We began with a 73-residue minibinder whose four helices lay against a largely helical face of non-specific lipid-transfer protein 1 from kiwifruit, Actinidia deliciosa. Every structure and outcome here was computed by a predictive model, not measured.

The target: AVSCGQVDTALTPCLTYLTKGGTPSTQCCSGVRSLKSMTGTKVPDRQAACNCLKQAAARYQGIKDAAAALSQKCGVQLSVPISRSTDCSKIS

The starting binder: SLLEERIRKFLNMIRDFVEALRAKKAGKKLGTETAGFFDNFGFSDKEIDEQLEEFESMPPEELERMGRKIFSN

A model of the two together, with the target as the first chain:
């Protein structure tokens, strides 16, 4: 099962990018790919990850714009966006 | 204050992450919340070295400035 600790761990290498801008590091983008892997093929795992990412986006409001752009900058298509506004009940 | 508590938790998270990277490099079992991340997906040795250098080279006041930017709104 996905825990919010695992989500926070995966994004920790991205903190420099999130606070300073620029290009996400290789380690940051590896963490984003780990997030994609954590969502697996099961809806409950994706919903759990969605809630954790939503909580992270709410906790880290000072960097929300950089966080929203992160998957695109890493070239990773996440099924669960990093956004405070996501409706996690609609994640399939 | 609430901001100071959030910054303290942020600094603790960074410390735990650095400790987990060091343990992974040394081949030690991870006993923290980060264990699930490294059990399922890990960094290469080069990525671990680079990440450790990045965080270990930051003075404490730079880490505090990061926390203040993250939580100020």
């Amino acid at each position: 099962a996905v825990s919010c600790g695992q989500v926070d761990t995966a994004l920790t290498p991205c903190l420099t990018y999130l606070t300073k801008g620029g290009t996400p590091s290789t380690q940051c983008c590896s963490g984003v790919r780990s997030l994609k892997s954590m969502t697996g093929t099961k809806v409950p795992d994706r919903q759990a990850a969605c809630n954790c990412l939503k909580q992270a986006a709410a906790r880290y409001q000072g960097i929300k714009d950089a966080a929203a752009a992160l998957s695109q900058k890493c070239g990773v298509q996440l099924s669960v966006p990093i956004s405070r506004s996501t409706d996690c009940s609609k994640i399939s | 204050s609430l901001l100071e508590e959030r910054i303290r938790k942020f600094l603790n998270m960074i410390r735990d992450f650095v400790e987990a990277l060091r343990a992974k490099k040394a081949g030690k079992k991870l006993g923290t919340e980060t264990a699930g991340f490294f059990d399922n997906f890990g960094f290469s040795d080069k990525e671990i070295d680079e990440q450790l250098e990045e965080f270990e080279s930051m003075p404490p006041e730079e880490l505090e400035r990061m926390g203040r930017k993250i939580f100020s709104n």

The binder's F17, F37 and F55 gathered around the target stretch from T9 to P13. Helix 3 made hydrogen bonds to target T16 and Q27, while helix 4 reached toward target R59 and Y60. Each binder mutant was compared with the parent, the best design up to that point.

Our first mutant combined F55N and S72Y. F55, in helix 3, rested on target T12; S72, in helix 4, had no regular partner. The pair was flagged as probably binding more loosely, so the parent stayed. No reliable pose emerged, leaving no contacts to explain the result or apportion blame.

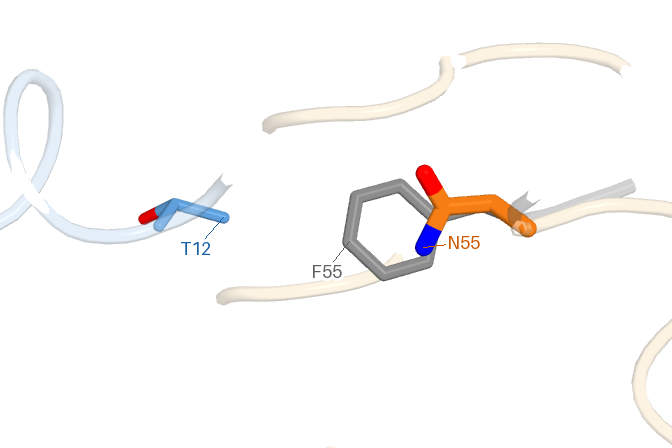
F55N beside target T12, with the old side chain gray, the new one orange and the target blue. These views use one predicted model apiece and draw its polar contacts as dashes; the description keeps to bonds found in a majority of the models.

M66I changed a helix 4 methionine that lay against target L15 and T19. It yielded a predicted tighter binder, which became the parent. I66 only grazed target L15, T19 and I63, but binder M13 reached target D8, binder F55 reached target L15, and binder E47 hydrogen-bonded to target T26. Other contacts lapsed, so the benefit may have come from the interface resettling.

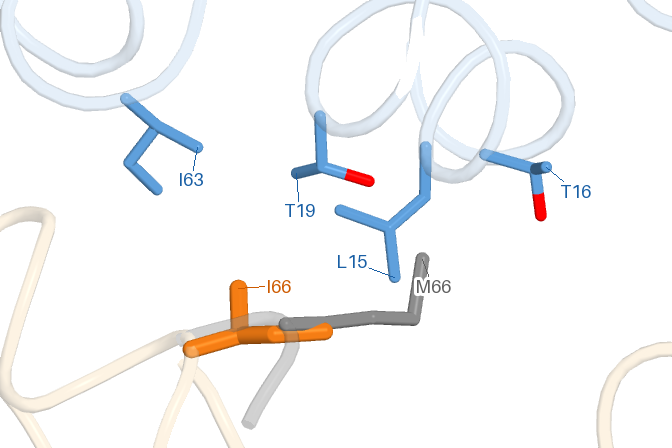
M66I with target L15, T16, T19 and I63.

Next came F41M with F71M, replacing rings that touched target S34 from helix 2 and target R59 from helix 4. The model suggested much higher affinity, and both were carried forward. M41 met target G31, M71 kept target R59, and binder F43 regained target P13. Flexible methionines may fit these surfaces better than rigid rings, though neither mutation was tested alone.

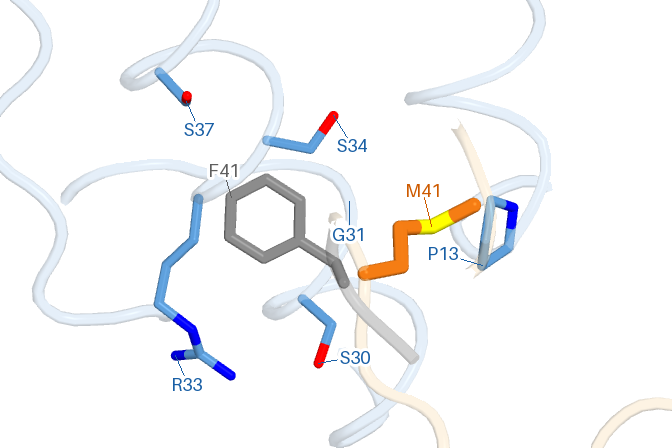
F41M among target residues including P13, S30, G31 and S34.

F38V shrank a helix 2 residue with no lasting hold on the target. Its predicted effect on binding was an improvement, and it joined the parent. V38 had no regular partner either, but binder E33 gained a hydrogen bond to target Q6 and binder F37 met target M38, while binder F43 left target P13. The effect was presumably indirect, perhaps through the seating of helix 2.

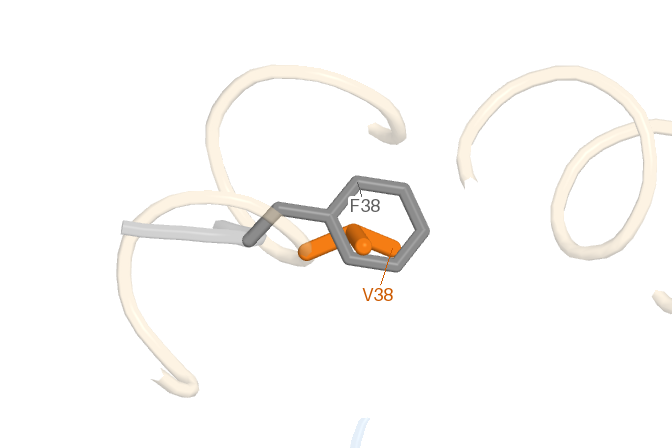
F38V, with no target residue near enough to draw.

Next door, F37N replaced a ring that covered target T9, A10 and M38. Through this change, computed affinity held roughly steady, and we kept the parent. N37 touched target Q6 and T9, and binder M41 picked up target T9 and G31, possibly making up for the ring.

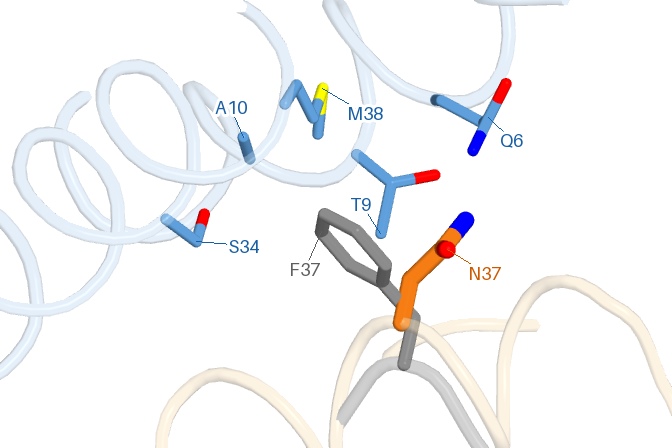
F37N with target Q6, T9, A10, S34 and M38.

E47M altered a helix 3 glutamate that hydrogen-bonded to target T26 and lay along target Q27, with a backbone hydrogen bond there too. Think of it as neutral for predicted binding; it was not kept. M47 retained the backbone bond and leaned on both residues, suggesting that a long side chain could serve without a charge.

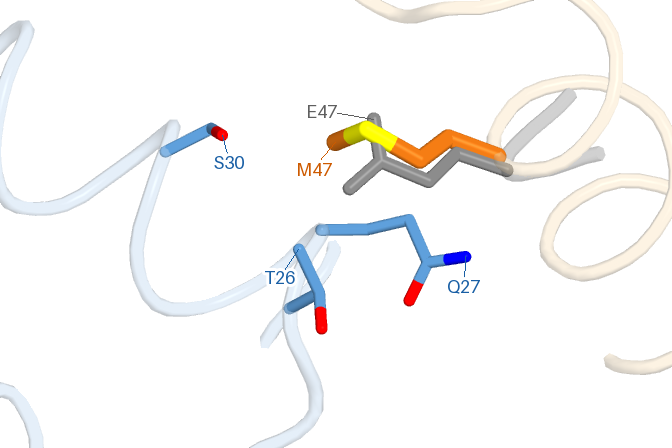
E47M with target T26, Q27 and S30.

We then had F17N together with E54Q. F17, in helix 1, spanned target T9, T12 and P13, and E54 hydrogen-bonded to target T16. This mutant was flagged as probably far looser than the parent. N17 touched only target T12, and Q54 merely brushed target T16. Losing a broad nonpolar contact seems the likelier cause, but the two mutations were not separated.

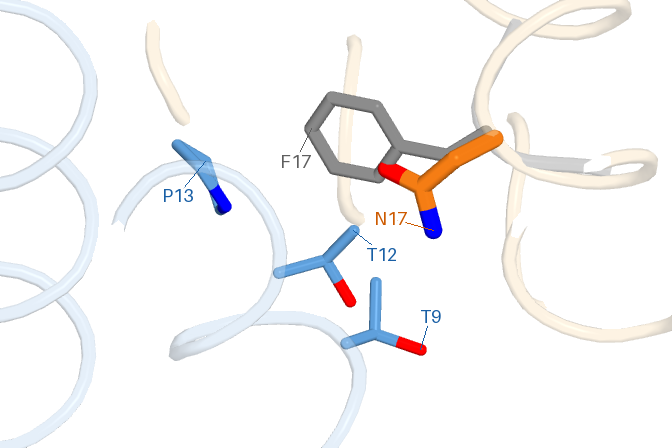
F17N with target T9, T12 and P13.

E47S returned to the glutamate beside target T26 and Q27. Applied to the parent, it yielded a much looser binder in the prediction. The model could not place this mutant with confidence, so we can only infer that serine was too short to do what glutamate and methionine did.

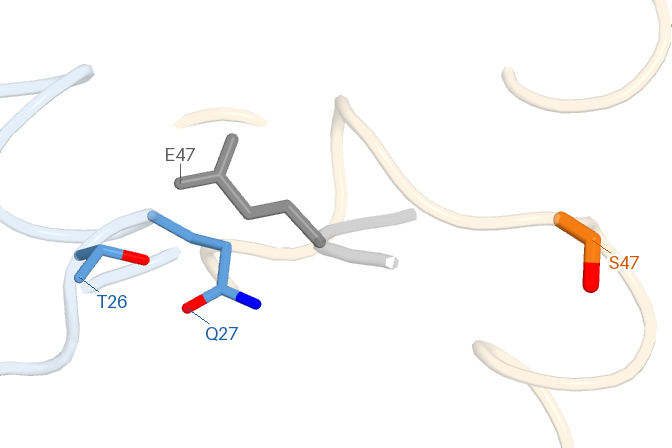
E47S laid onto the parent's pose, with target T26 and Q27.

I70D put a carboxylate in helix 4, where isoleucine nestled against target R59, Y60 and I63. The model suggested that this left affinity far lower. D70 just skimmed target Q55 and R59, and the binder's K69, M71 and N73 all lost contacts, although its M58 and I66 gained some. Despite the nearby arginine, this patch probably needed a nonpolar surface.

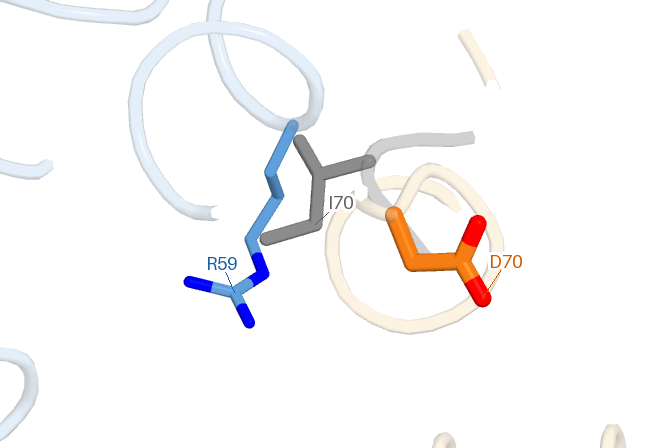
I70D near target R59, with the parent laid onto the mutant's pose.

E47N and F55T arrived together in helix 3, where E47 engaged target T26 and Q27 and F55 covered target T12 and L15. The predicted effect on binding was a large reduction. N47 held target Q27 but lost the bond to T26, and T55 had no stable contact. Either shorter side chain, or both, could have been responsible.

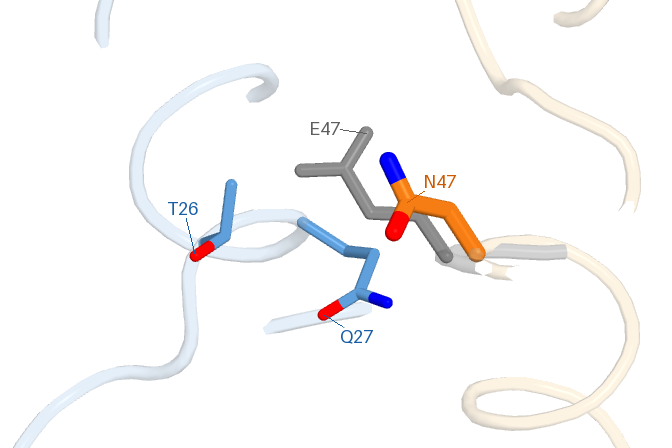
E47N with target T26 and Q27.

M58T changed a loop residue that only brushed target T16. With the binder so modified, modelled affinity held about steady, and the parent remained. T58 made no consistent contact, and there was probably little to lose.

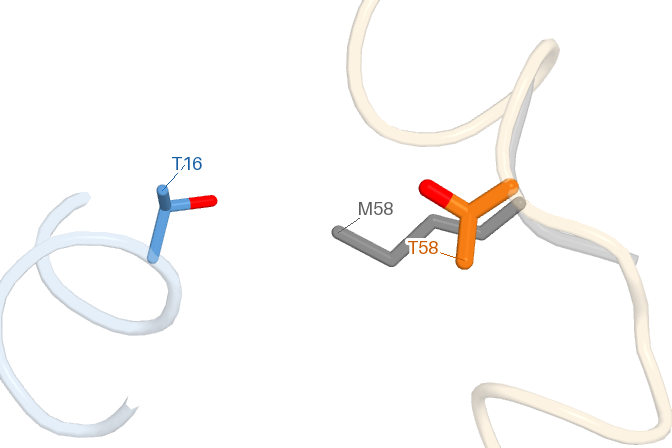
M58T beside target T16.

L63M replaced a helix 4 leucine just within reach of target L15. We can think of it as a neutral mutation for predicted binding, and it was set aside. M63 settled against target L15 and binder N73 met target G62, but these added contacts brought no evident benefit.

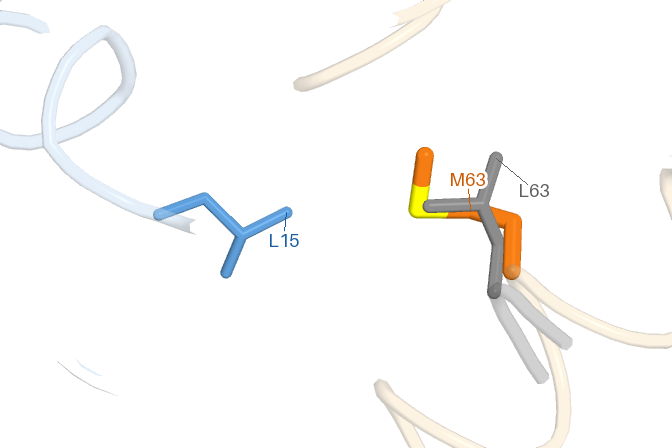
L63M beside target L15.

F43L trimmed a loop residue lying on target Q27 and S30. Its binding was flagged as probably indistinguishable from that of the parent, which stayed. L43 kept target Q27, while binder M41 moved from target A10 to S30, perhaps covering the gap.

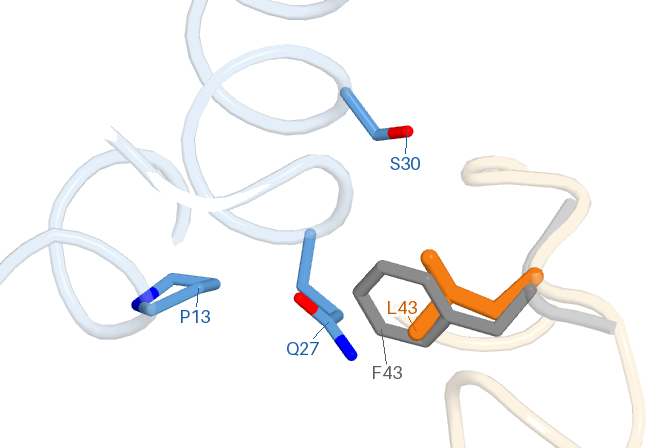
F43L with target P13, Q27 and S30.

I70Y brought an aromatic ring to the position facing target R59, Y60 and I63. It yielded a binder predicted to be about equivalent, and was not adopted. Y70 kept target R59 and Y60 and traded I63 for T19. Unlike aspartate, tyrosine presumably offered enough nonpolar surface.

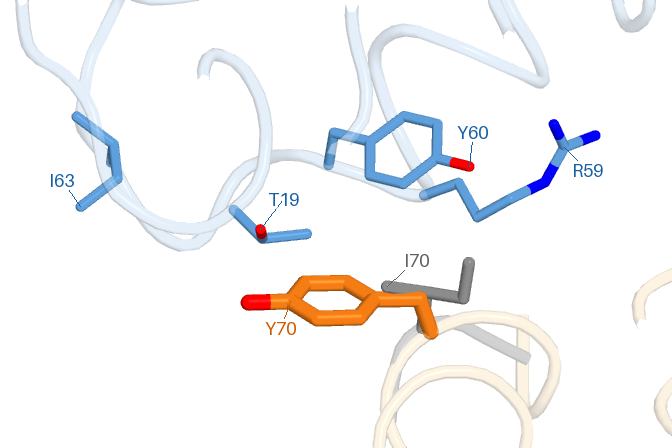
I70Y with target T19, R59, Y60 and I63.

N73M changed the binder's C-terminal residue, which hydrogen-bonded to the backbone of target R59. The model left affinity about where it was, so the parent stood. M73 rested against target R59 and G62, and that packing may have offset the lost bond.

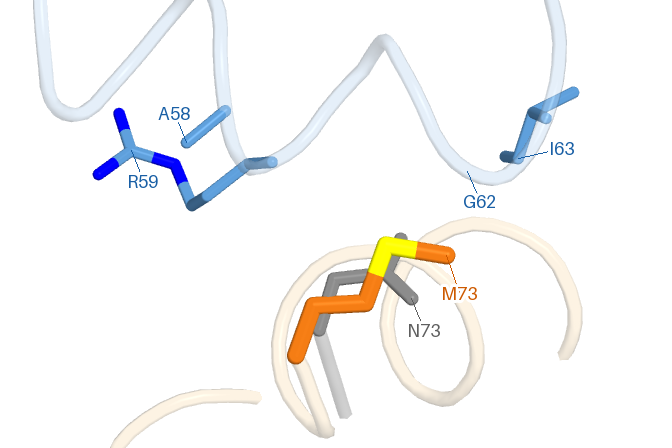
N73M with target A58, R59, G62 and I63.

E54N shortened and neutralized the helix 3 residue hydrogen-bonded to target T16. Judged against the parent, its computed effect on binding was neutral, and it was not retained. N54 preserved the bond, although binder Q51 left target P13. The charge therefore appeared dispensable.

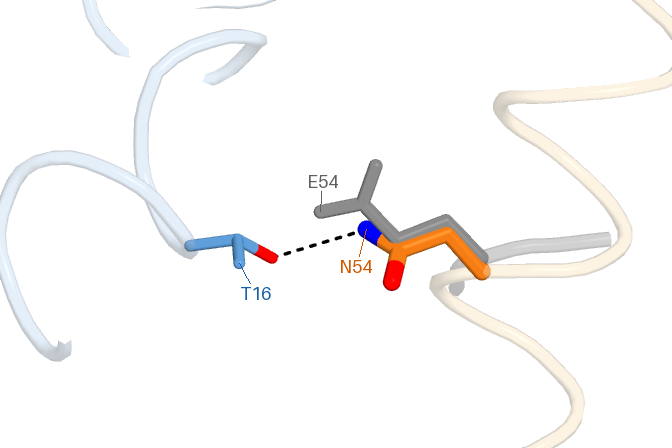
E54N beside target T16.

The best design overall carried M66I, F41M, F71M and F38V. It had a confidently modelled interface and was predicted to bind far better than the start.

Its sequence: SLLEERIRKFLNMIRDFVEALRAKKAGKKLGTETAGFVDNMGFSDKEIDEQLEEFESMPPEELERIGRKIMSN

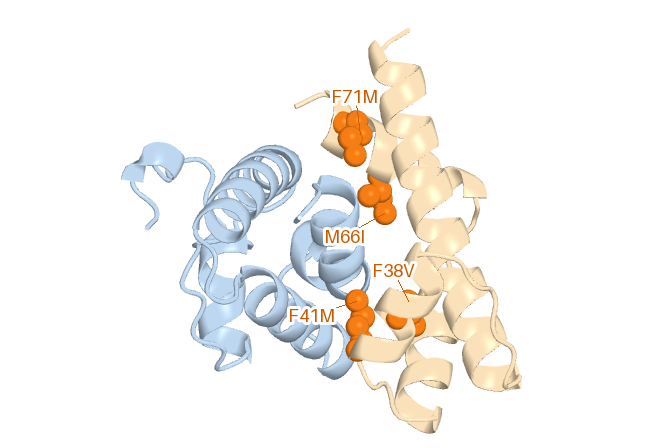
The final complex, with the target pale blue, the binder pale orange and the mutated side chains as orange spheres.

So what did this target want? The predictions favored a substantial nonpolar side chain at binder position 70, isoleucine or tyrosine, against target R59 and Y60. They favored a long one at 47, glutamate or methionine, reaching both target T26 and Q27. They also supported keeping binder F17 and F55 over the target's T9 to L15 stretch, though that evidence came only from double mutants. At binder position 54, either glutamate or asparagine could supply the hydrogen bond to target T16.

Around these contacts, the predictions preferred isoleucine at binder position 66, valine at 38, and methionines at 41 and 71 taken together, while 37, 43, 58, 63 and 73 tolerated the replacements tried. What they advised against was aspartate at 70, a side chain as short as serine at 47, and, more tentatively, small polar residues in place of the rings at 17 and 55.